The surface this antibody Fv covers is mostly helical, with a patch of strand beside it, and mixes exposed hydrophobic side chains with acidic ones. It belongs to a HicB family antitoxin of a type II toxin-antitoxin system from Gemmatimonadota.

Target sequence: MSTKAENINYYMNLPYGERVLREVLEDGSSYYVARVVELEGCTSHGDTPAEALWNLQDAKLLYIETMLEDGLEPPLPRNQAVQRAT

Starting Fv: VH: EVQLLESGGGLVQPGGSLRLSCGASGFTYDFGQMSWVRQAPQKGLEWVSGIILYTGTTNYADSVKGRFTISRDNSRNTVYLQMNSLRAEDTAIYYCAKILRSKEINGGAGPFDPWGQGTLVTVSS VL: DIVMTQSPDSLAVSLGERATINCKSSQSLLDPYYKKNKLAWYQQKPGQPPKVLISWASTRESGVPDRFSGSGSGTDFTLTINSLQAEDVAVYFCQQIGNLPRTFGQGTRLEIK

This is the structural model for those sequences.
């Protein structure tokens, strides 16, 4: 198993915050946008909150994968960062 | 080149249990979603359950919710389907399948590619 | 659940001629963010699992002959096989690829006339 794969697995299992917001279109219809709190720009969408959160897991994978491929370290979750600093 | 191989099918009485396995070779961590899809002879294809391999997040079709449990063991590159309280309508060929990810379209959407060869489950008294 | 309905249930087409299979969804498959239609087409031969032919309504997958094409948008989609060949005898399925649960059409059996 490669070091890249081990790094992806590490970050994917960290306790990142996840939030879902309802977006209402002008015609009164809506969809849902999910985001990973600590990963700026890591978002997805769906027709229900559950679908948006499910889709967010794939978006998180792509985000982390891309950062690591670029030689960058993904931000840690707020709680995890505090633990490491102490 | 991911290849999938199902096992664990067989004949079981109504109310019984079986555990299916889906072994992966050529495994990579772009293996984001795995699903079980079943096909009965006179029915179409039916998605049964899915799992996000890196997080363990699961989802189920209403027809199996509470009776079936999808799980994974990443150390063995294997996904499982625990089937309890089996009914005659659960008789089908069960395939495991991987979501084909798009680099341009995030969010878990995509067709299934590849599929395993399938394993037959027969529920009959 | 999004219901996927195919037509016809079966058809027979002469070698070298065009086969057309239709798929209709109970709601729009157009993704409001990406502006792509969340639909795939599969081919299934006896004793084999399904094989993906077309993704995102019109994108032909690698290794699929160019006689296969997909078209349509919203709720109405078409798989076209130009110049039918003997190896194209199969059952064809459409699938919506975005929503949970994932749902499939009932299948269309294609035979040589």
């Amino acid at each position: 198993m490669s070091t890249k794969a081990e790094n992806i697995n590490y970050y994917m299992n960290l306790p990142y915050g996840e939030r879902v917001l309802r977006e209402v279109l002008e015609d009164g219809s809506s969809y849902y946008v999910a985001r990973v709190v600590e990963l700026e720009g890591c978002t997805s969408h769906g027709d229900t909150p559950a679908e948006a959160l499910w889709n967010l897991q794939d978006a998180k994978l792509l985000y982390i994968e891309t950062m690591l491929e670029d030689g960058l370290e993904p931000p840690l979750p707020r709680n995890q960062a505090v633990q490491r600093a102490t | 080149e991911v290849q999938l191989l199902e096992s664990g099918g067989g004949l079981v009485q109504p109310g019984g249990s079986l555990r299916l396995s889906c072994g992966a070779s050529g495994f990579t961590y772009d293996f984001g979603q795995m699903s079980w899809v079943r096909q009965a002879p006179q029915k179409g294809l039916e998605w049964v359950s899915g799992i996000i391999l890196y997080t363990g997040t699961t989802n189920y079709a209403d027809s199996v919710k509470g009776r079936f449990t999808i799980s994974r063991d990443n150390s063995r590159n294997t996904v499982y389907l625990q089937m309890n309280s089996l009914r005659a309508e659960d008789t089908a060929i069960y395939y495991c399948a991987k979501i084909l990810r798009s680099k341009e379209i995030n969010g878990g959407a995509g067709p299934f590619d590849p599929w395993g060869q399938g394993t037959l489950v027969t529920v009959s008294s | 659940d999004i219901v996927m309905t195919q037509s016809p249930d079966s058809l027979a087409v002469s070698l070298g001629e065009r086969a057309t299979i239709n798929c209709k969804s109970s709601q729009s498959l157009l993704d409001p963010y990406y502006k792509k239609n969340k639909l795939a087409w599969y081919q299934q031969k006896p004793g084999q699992p399904p094989k993906v032919l077309i993704s995102w309504a019109s994108t032909r997958e690698s290794g699929v002959p160019d006689r296969f094409s997909g078209s349509g948008s919203g709720t109405d989609f078409t798989l076209t096989i130009n110049s039918l060949q003997a190896e194209d005898v199969a059952v064809y399925f459409c699938q919506q690829i975005g929503n949970l649960p994932r749902t499939f059409g009932q299948g269309t059996r294609l035979e040589i006339k």

All structures and binding effects here are computed, and none is measured. Numbering runs sequentially along each chain, and binder residues are marked heavy or light. Each mutant is made from, and compared with, the parent, meaning the best design up to that point.

The first mutant is heavy Gly32→Leu + Thr57→Gln + Gly107→Pro. At the start, heavy Gly32 grazes target Leu61, heavy Thr57 rests on target Trp54, and the backbone of heavy Gly107 hydrogen-bonds to target Asn55. We'd expect this mutant to bind more strongly than the starting design, and it becomes the parent. Heavy Leu32 lies against target Leu61, heavy Gln57 against the target's own Gln57, and heavy Pro107 against target Asp58 and Ala59. Filling the space beside two glycines plausibly helps, though no single replacement can be credited.

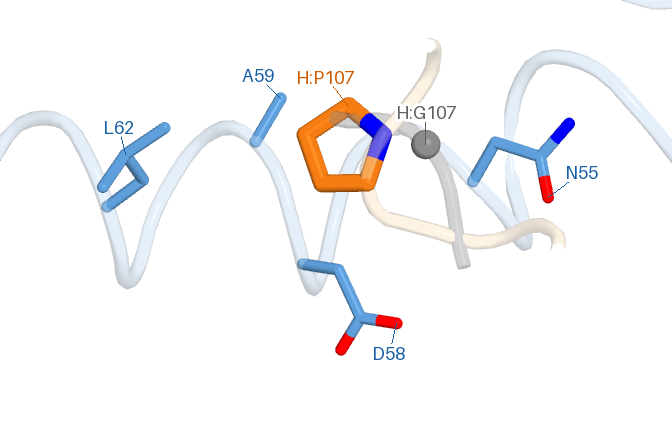
Heavy Gly107→Pro, with the old residue in gray, the new one in orange, and target Asn55, Asp58, Ala59 and Leu62 in blue. Dashes in these pictures mark polar contacts in a single prediction; the discussion ignores those that don't recur across predictions.

Heavy Lys103→Arg + Asn106→Pro changes a lysine lying on target Leu62 and an asparagine that contacts target His45 and Asn55, hydrogen-bonding to the histidine's backbone. Grafting the pair onto the parent improves its predicted grip, and both are kept. Heavy Arg103 retains the leucine contact and adds a hydrogen bond to target Thr66 and a salt bridge to target Glu69. Heavy Pro106 only brushes target His45, but heavy Arg101 and Gly108 gain polar contacts with target Asp58. Together the replacements seem to fit the loop better to the acidic helix.

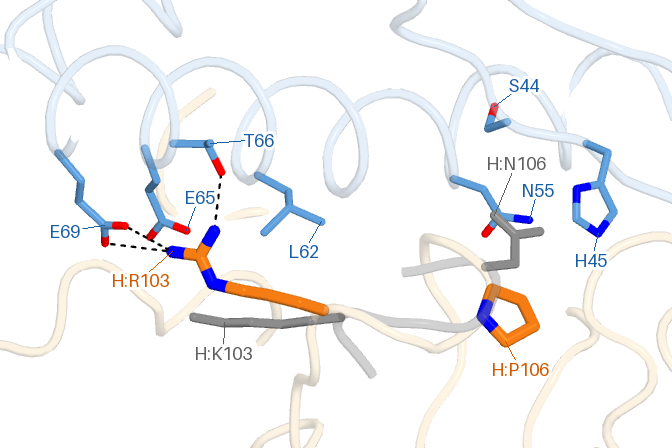
Heavy Lys103→Arg + Asn106→Pro with target His45, Asn55, Leu62, Thr66 and Glu69.

Heavy Tyr54→Met replaces a ring nestled against target Ile8, Asn9, Met12 and Leu61. Modelled binding is down against the parent, so the tyrosine stays. Methionine keeps these contacts except the one with target Asn9, which suggests that a thin, flexible chain covers the patch less well than a broad ring.

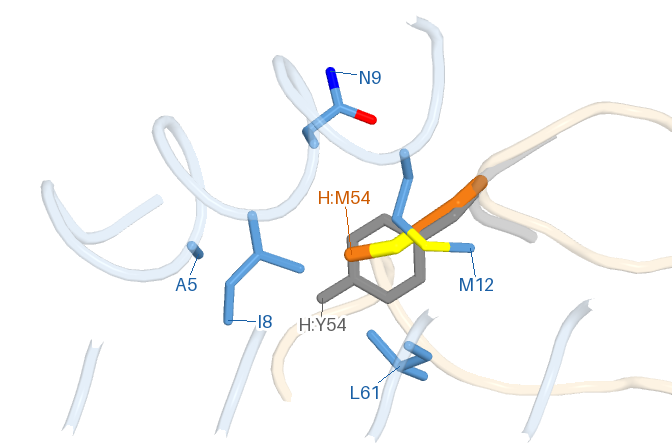
Heavy Tyr54→Met beside target Ile8, Asn9, Met12 and Leu61.

Light Leu100→Phe alters a residue that leans on target Trp54 and hydrogen-bonds through its backbone to target Glu51. Binding is expected to be stronger than the parent's, and the phenylalanine is carried forward. Both contacts persist, while light Asp31 moves its hydrogen bond from target His45 to target Tyr31. A likely reason for the gain is that an aromatic ring suits the flat tryptophan better than a branched leucine does.

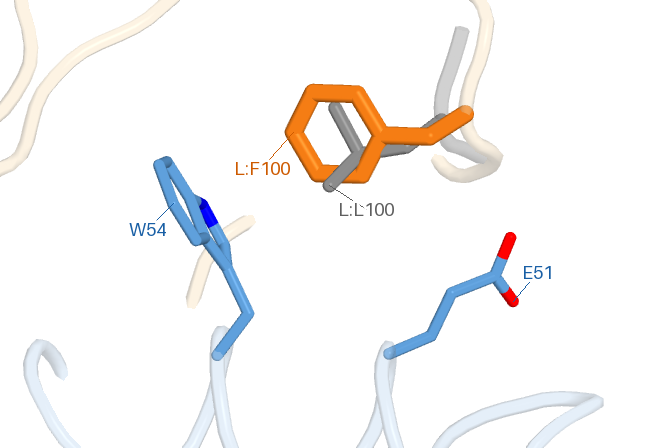
Light Leu100→Phe beside target Glu51 and Trp54.

Light Pro32→Leu exchanges a proline seated on target Leu25 and Tyr31. The replacement loosens the parent's computed grip and is dropped. Leucine touches the same residues, although light Asp31 loses its bond to target Tyr31. Proline may matter for holding this loop in shape.

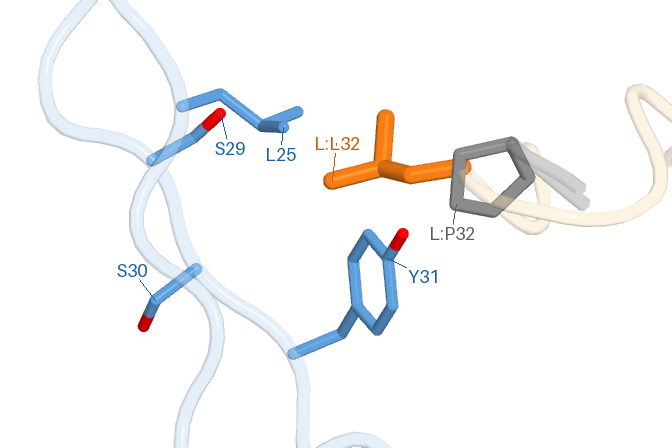
Light Pro32→Leu near target Leu25 and Tyr31.

In heavy Pro107→Ser + light Phe100→Arg, the outgoing proline contacts target Ser44, Asp58 and Ala59, and the phenylalanine contacts target Glu51 and Trp54. Predicted binding falls, and the parent stands. The serine's backbone hydrogen-bonds to target Asn55 and Asp58, while the arginine forms a salt bridge with target Glu51 and still meets the tryptophan. These polar bonds, which must compete with water, apparently do not make up for losing the two rings.

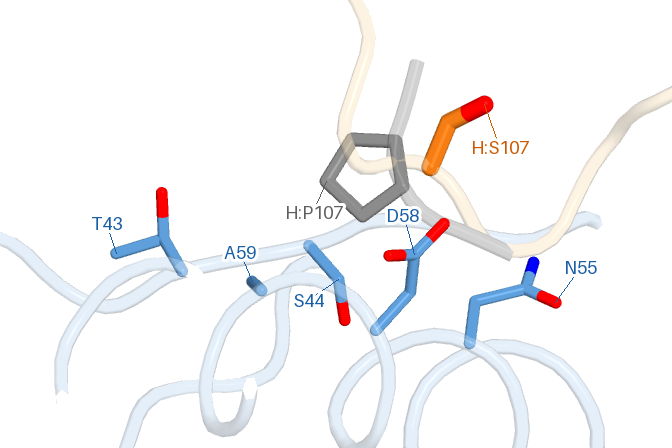
Heavy Pro107→Ser among target Ser44, Asn55, Asp58 and Ala59.

Heavy Ile52→Tyr + heavy Asn59→Leu + light Gln27→Lys changes an isoleucine on target Trp54 and Gln57, an asparagine on the same tryptophan, and a glutamine just within reach of target Asp47. We'd expect far weaker binding than the parent's, and none is kept. Heavy Tyr52 adds contact with target Asp58 and a hydrogen bond to the tryptophan's backbone, heavy Leu59 stays on the tryptophan, and light Lys27 forms a salt bridge with target Asp47. These contacts do not explain so large a loss, though crowding around the tryptophan is possible.

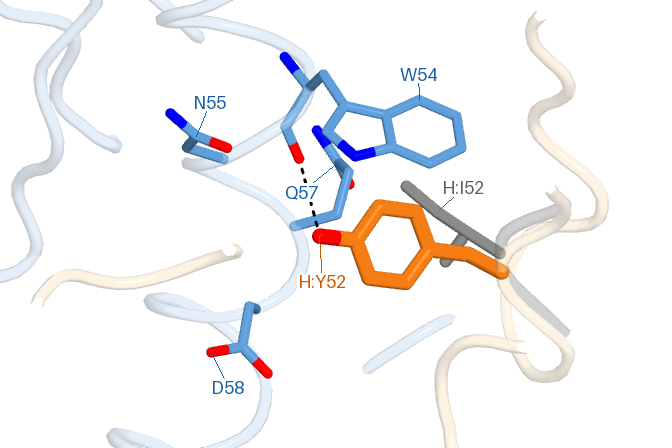
Heavy Ile52→Tyr with target Trp54, Gln57 and Asp58.

Heavy Arg103→His + heavy Gly108→Pro + light Tyr33→Trp involves the arginine spanning target Leu62, Thr66 and Glu69, a glycine whose backbone bonds to target Asp58, and a tyrosine on target His45. The set loosens the modelled grip and is discarded. Light Trp33 reaches target Tyr31 as well as His45, but heavy His103 only skims target Leu62, heavy Pro108 has no lasting contact, and heavy Arg101 loses its salt bridge to target Asp58. Histidine is short and mostly neutral, and proline has no backbone NH to donate, so either could account for the loss.

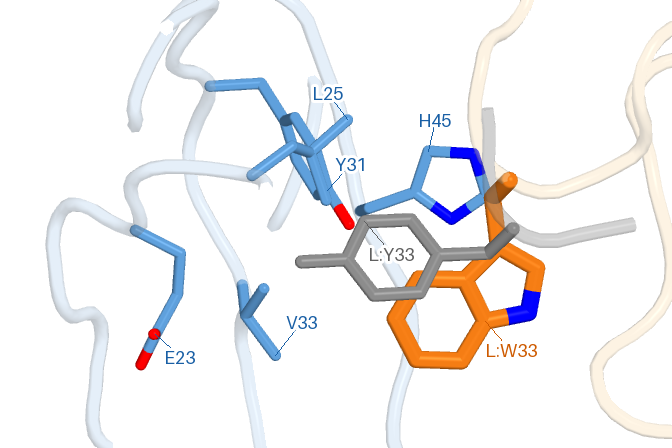
Light Tyr33→Trp near target Leu25, Tyr31 and His45.

In heavy Ile51→Val + Thr55→Ile + Asn59→His, the isoleucine grazes target Trp54, the asparagine rests on it, and the threonine lies at the fringe of target Met12, Asn13 and Gln57. Computed binding is down, leaving the parent in place. Heavy Ile55 settles against target Gln57, while the other two meet the tryptophan much as before. The contacts offer no clear cause.

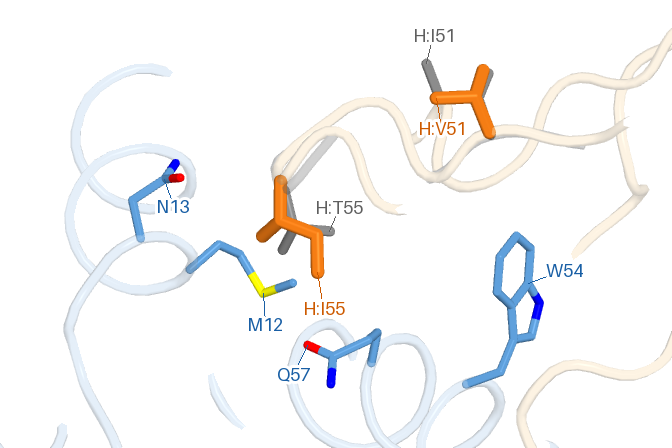
Heavy Ile51→Val + Thr55→Ile with target Met12, Asn13, Trp54 and Gln57.

Heavy Thr55→Asn changes that same lightly engaged threonine alone. This mutant is predicted to bind more weakly than the parent and is not retained. Asparagine keeps only a glancing contact with target Gln57. The threonine's small size and hydroxyl may suit the loop itself, but the evidence is thin.

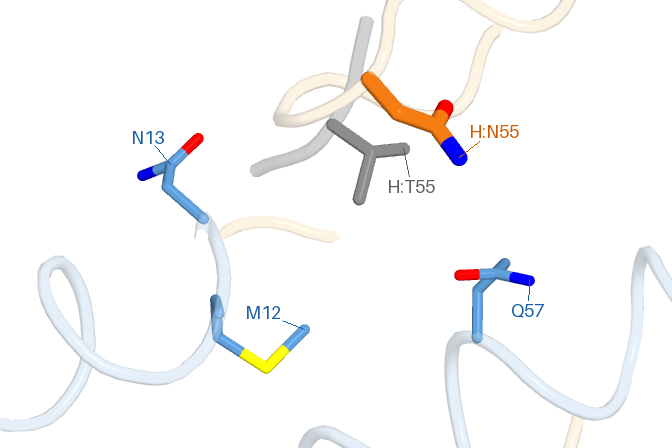
Heavy Thr55→Asn near target Met12, Asn13 and Gln57.

Light Glu61→Leu replaces a residue with no persistent target contact. Putting it on the parent loosens the predicted grip, so the glutamate remains. Leucine makes no lasting contact either, yet heavy Tyr54 loses touch with target Ile8 and Asn13, and heavy Arg103 with target Leu62. The effect is presumably indirect.

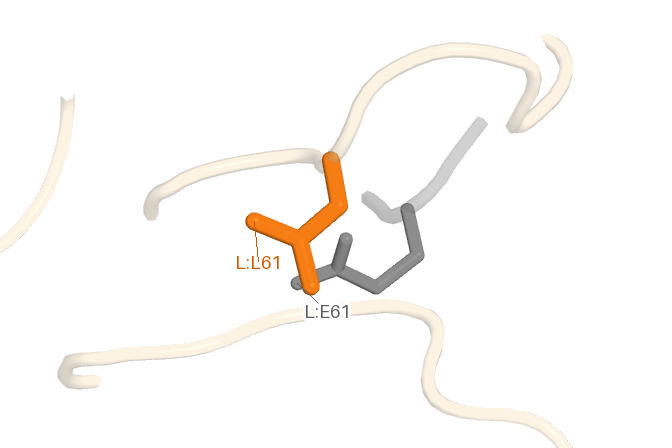
Light Glu61→Leu, with no target residue close enough to be drawn.

Heavy Tyr29→Leu swaps out a ring that lies along target Lys4, Ala5 and Ile8 and hydrogen-bonds to target Ser2. Modelled binding goes down, and the tyrosine is kept. Leucine preserves the packing but not the hydrogen bond, so that bond or the ring's broader face probably contributes.

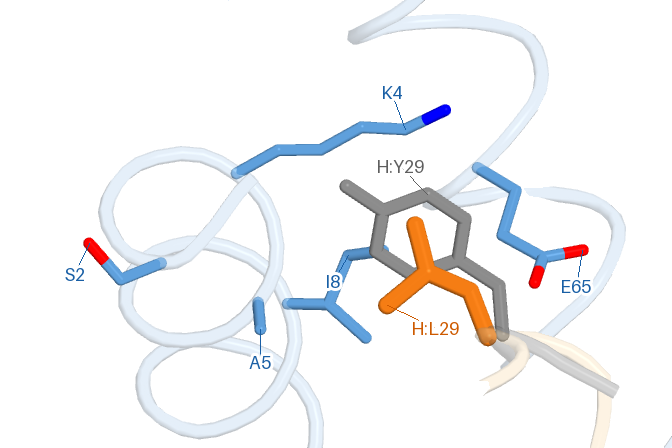
Heavy Tyr29→Leu beside target Ser2, Lys4, Ala5 and Ile8.

Heavy Pro107→Tyr acts alone on the proline tucked against target Ser44, Asp58 and Ala59. We'd expect weaker binding than the parent's, so the proline stays. Tyrosine gives up those contacts for target His45 and Asn55. This spot between strand and helix seems to prefer a compact, nonpolar ring, in line with the earlier serine mutant.

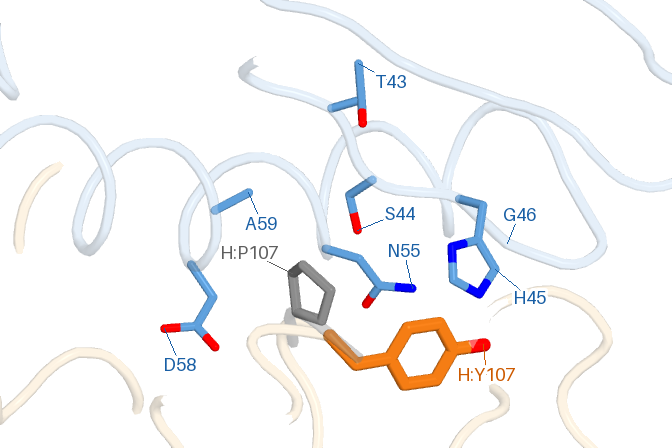
Heavy Pro107→Tyr among target Ser44, His45, Asn55, Asp58 and Ala59.

Heavy Tyr29→Phe + heavy Arg103→Lys + light Phe100→Leu changes the tyrosine at the target's N-terminal end, the arginine on target Leu62, Thr66 and Glu69, and the phenylalanine on target Trp54. Together they loosen the computed grip and are not adopted. Heavy Phe29 has no stable contact, heavy Lys103 keeps the salt bridge but not the bond to target Thr66, and light Leu100 has the same partners as before. That last replacement undoes an earlier predicted gain, though all three may contribute.

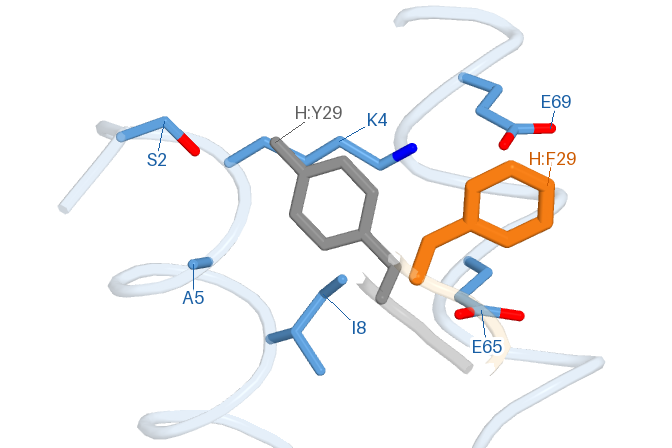
Heavy Tyr29→Phe with target Ser2, Lys4, Ala5 and Ile8.

Light Tyr33→Gly removes a side chain that rests on target His45. Predicted binding is about flat, and the parent is retained. Glycine makes no lasting contact, and light Asp31 shifts its hydrogen bond from target Tyr31 to His45. The ring appears to add little, unless small gains elsewhere offset its loss.

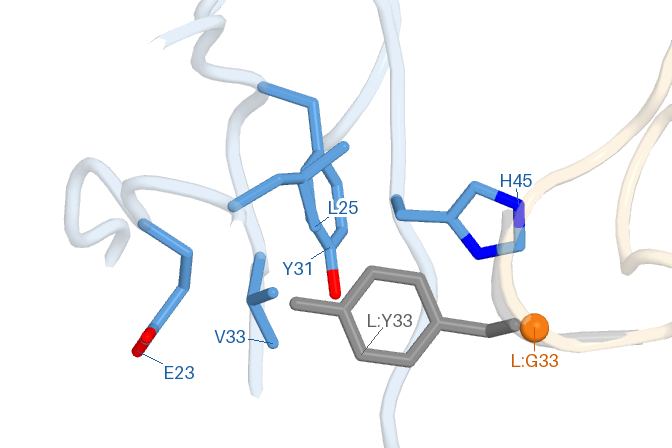
Light Tyr33→Gly near target Leu25, Tyr31 and His45.

The best design overall carries heavy Gly32→Leu + Thr57→Gln + Lys103→Arg + Asn106→Pro + Gly107→Pro together with light Leu100→Phe. It is predicted to bind far better than the starting Fv, and its interface is modelled with confidence.

Final Fv: VH: EVQLLESGGGLVQPGGSLRLSCGASGFTYDFLQMSWVRQAPQKGLEWVSGIILYTGQTNYADSVKGRFTISRDNSRNTVYLQMNSLRAEDTAIYYCAKILRSREIPPGAGPFDPWGQGTLVTVSS VL: DIVMTQSPDSLAVSLGERATINCKSSQSLLDPYYKKNKLAWYQQKPGQPPKVLISWASTRESGVPDRFSGSGSGTDFTLTINSLQAEDVAVYFCQQIGNFPRTFGQGTRLEIK

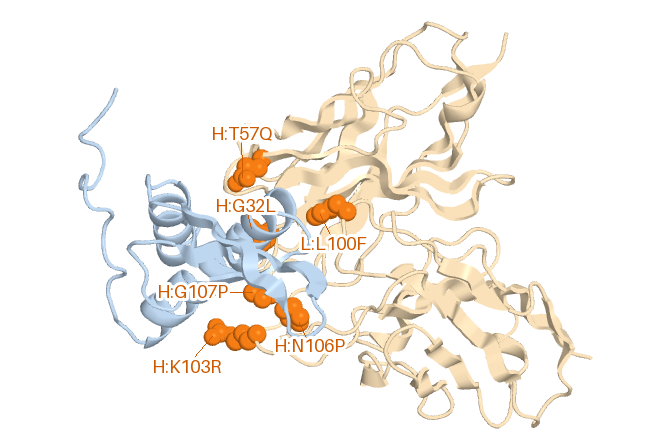
The final complex, with the target in pale blue, the binder in pale orange, and side chains that differ from the start as orange spheres.

The predictions favor a binder that fits closely over this target's helices. Target Trp54 is surrounded by heavy Gln33, Ile52 and Asn59 and by light Phe100, where the aromatic ring does better than leucine. Tyrosines at heavy 29 and 54 cover the target's N-terminal helix, and heavy Leu32 lies on target Asp58 and Leu61. Long, positive side chains appear to suit the acidic stretch, with heavy Arg101 pairing with target Asp58 and Glu65, and heavy Arg103 with target Glu69. Proline is favored at heavy 107 and light 32, and glycine at heavy 108 supplies a backbone hydrogen bond, while the ring at light 33 appears dispensable.

The same predictions argue against trading the two heavy-chain tyrosines for nonaromatic side chains, replacing the contacting prolines, or assuming that peripheral residues such as heavy Thr55 and light Glu61 are free to change. Extra bulk at heavy 52 is suspect, though it is tested only in combination. A new salt bridge is not enough by itself to justify a replacement, since mutants that gain one can still lose predicted binding.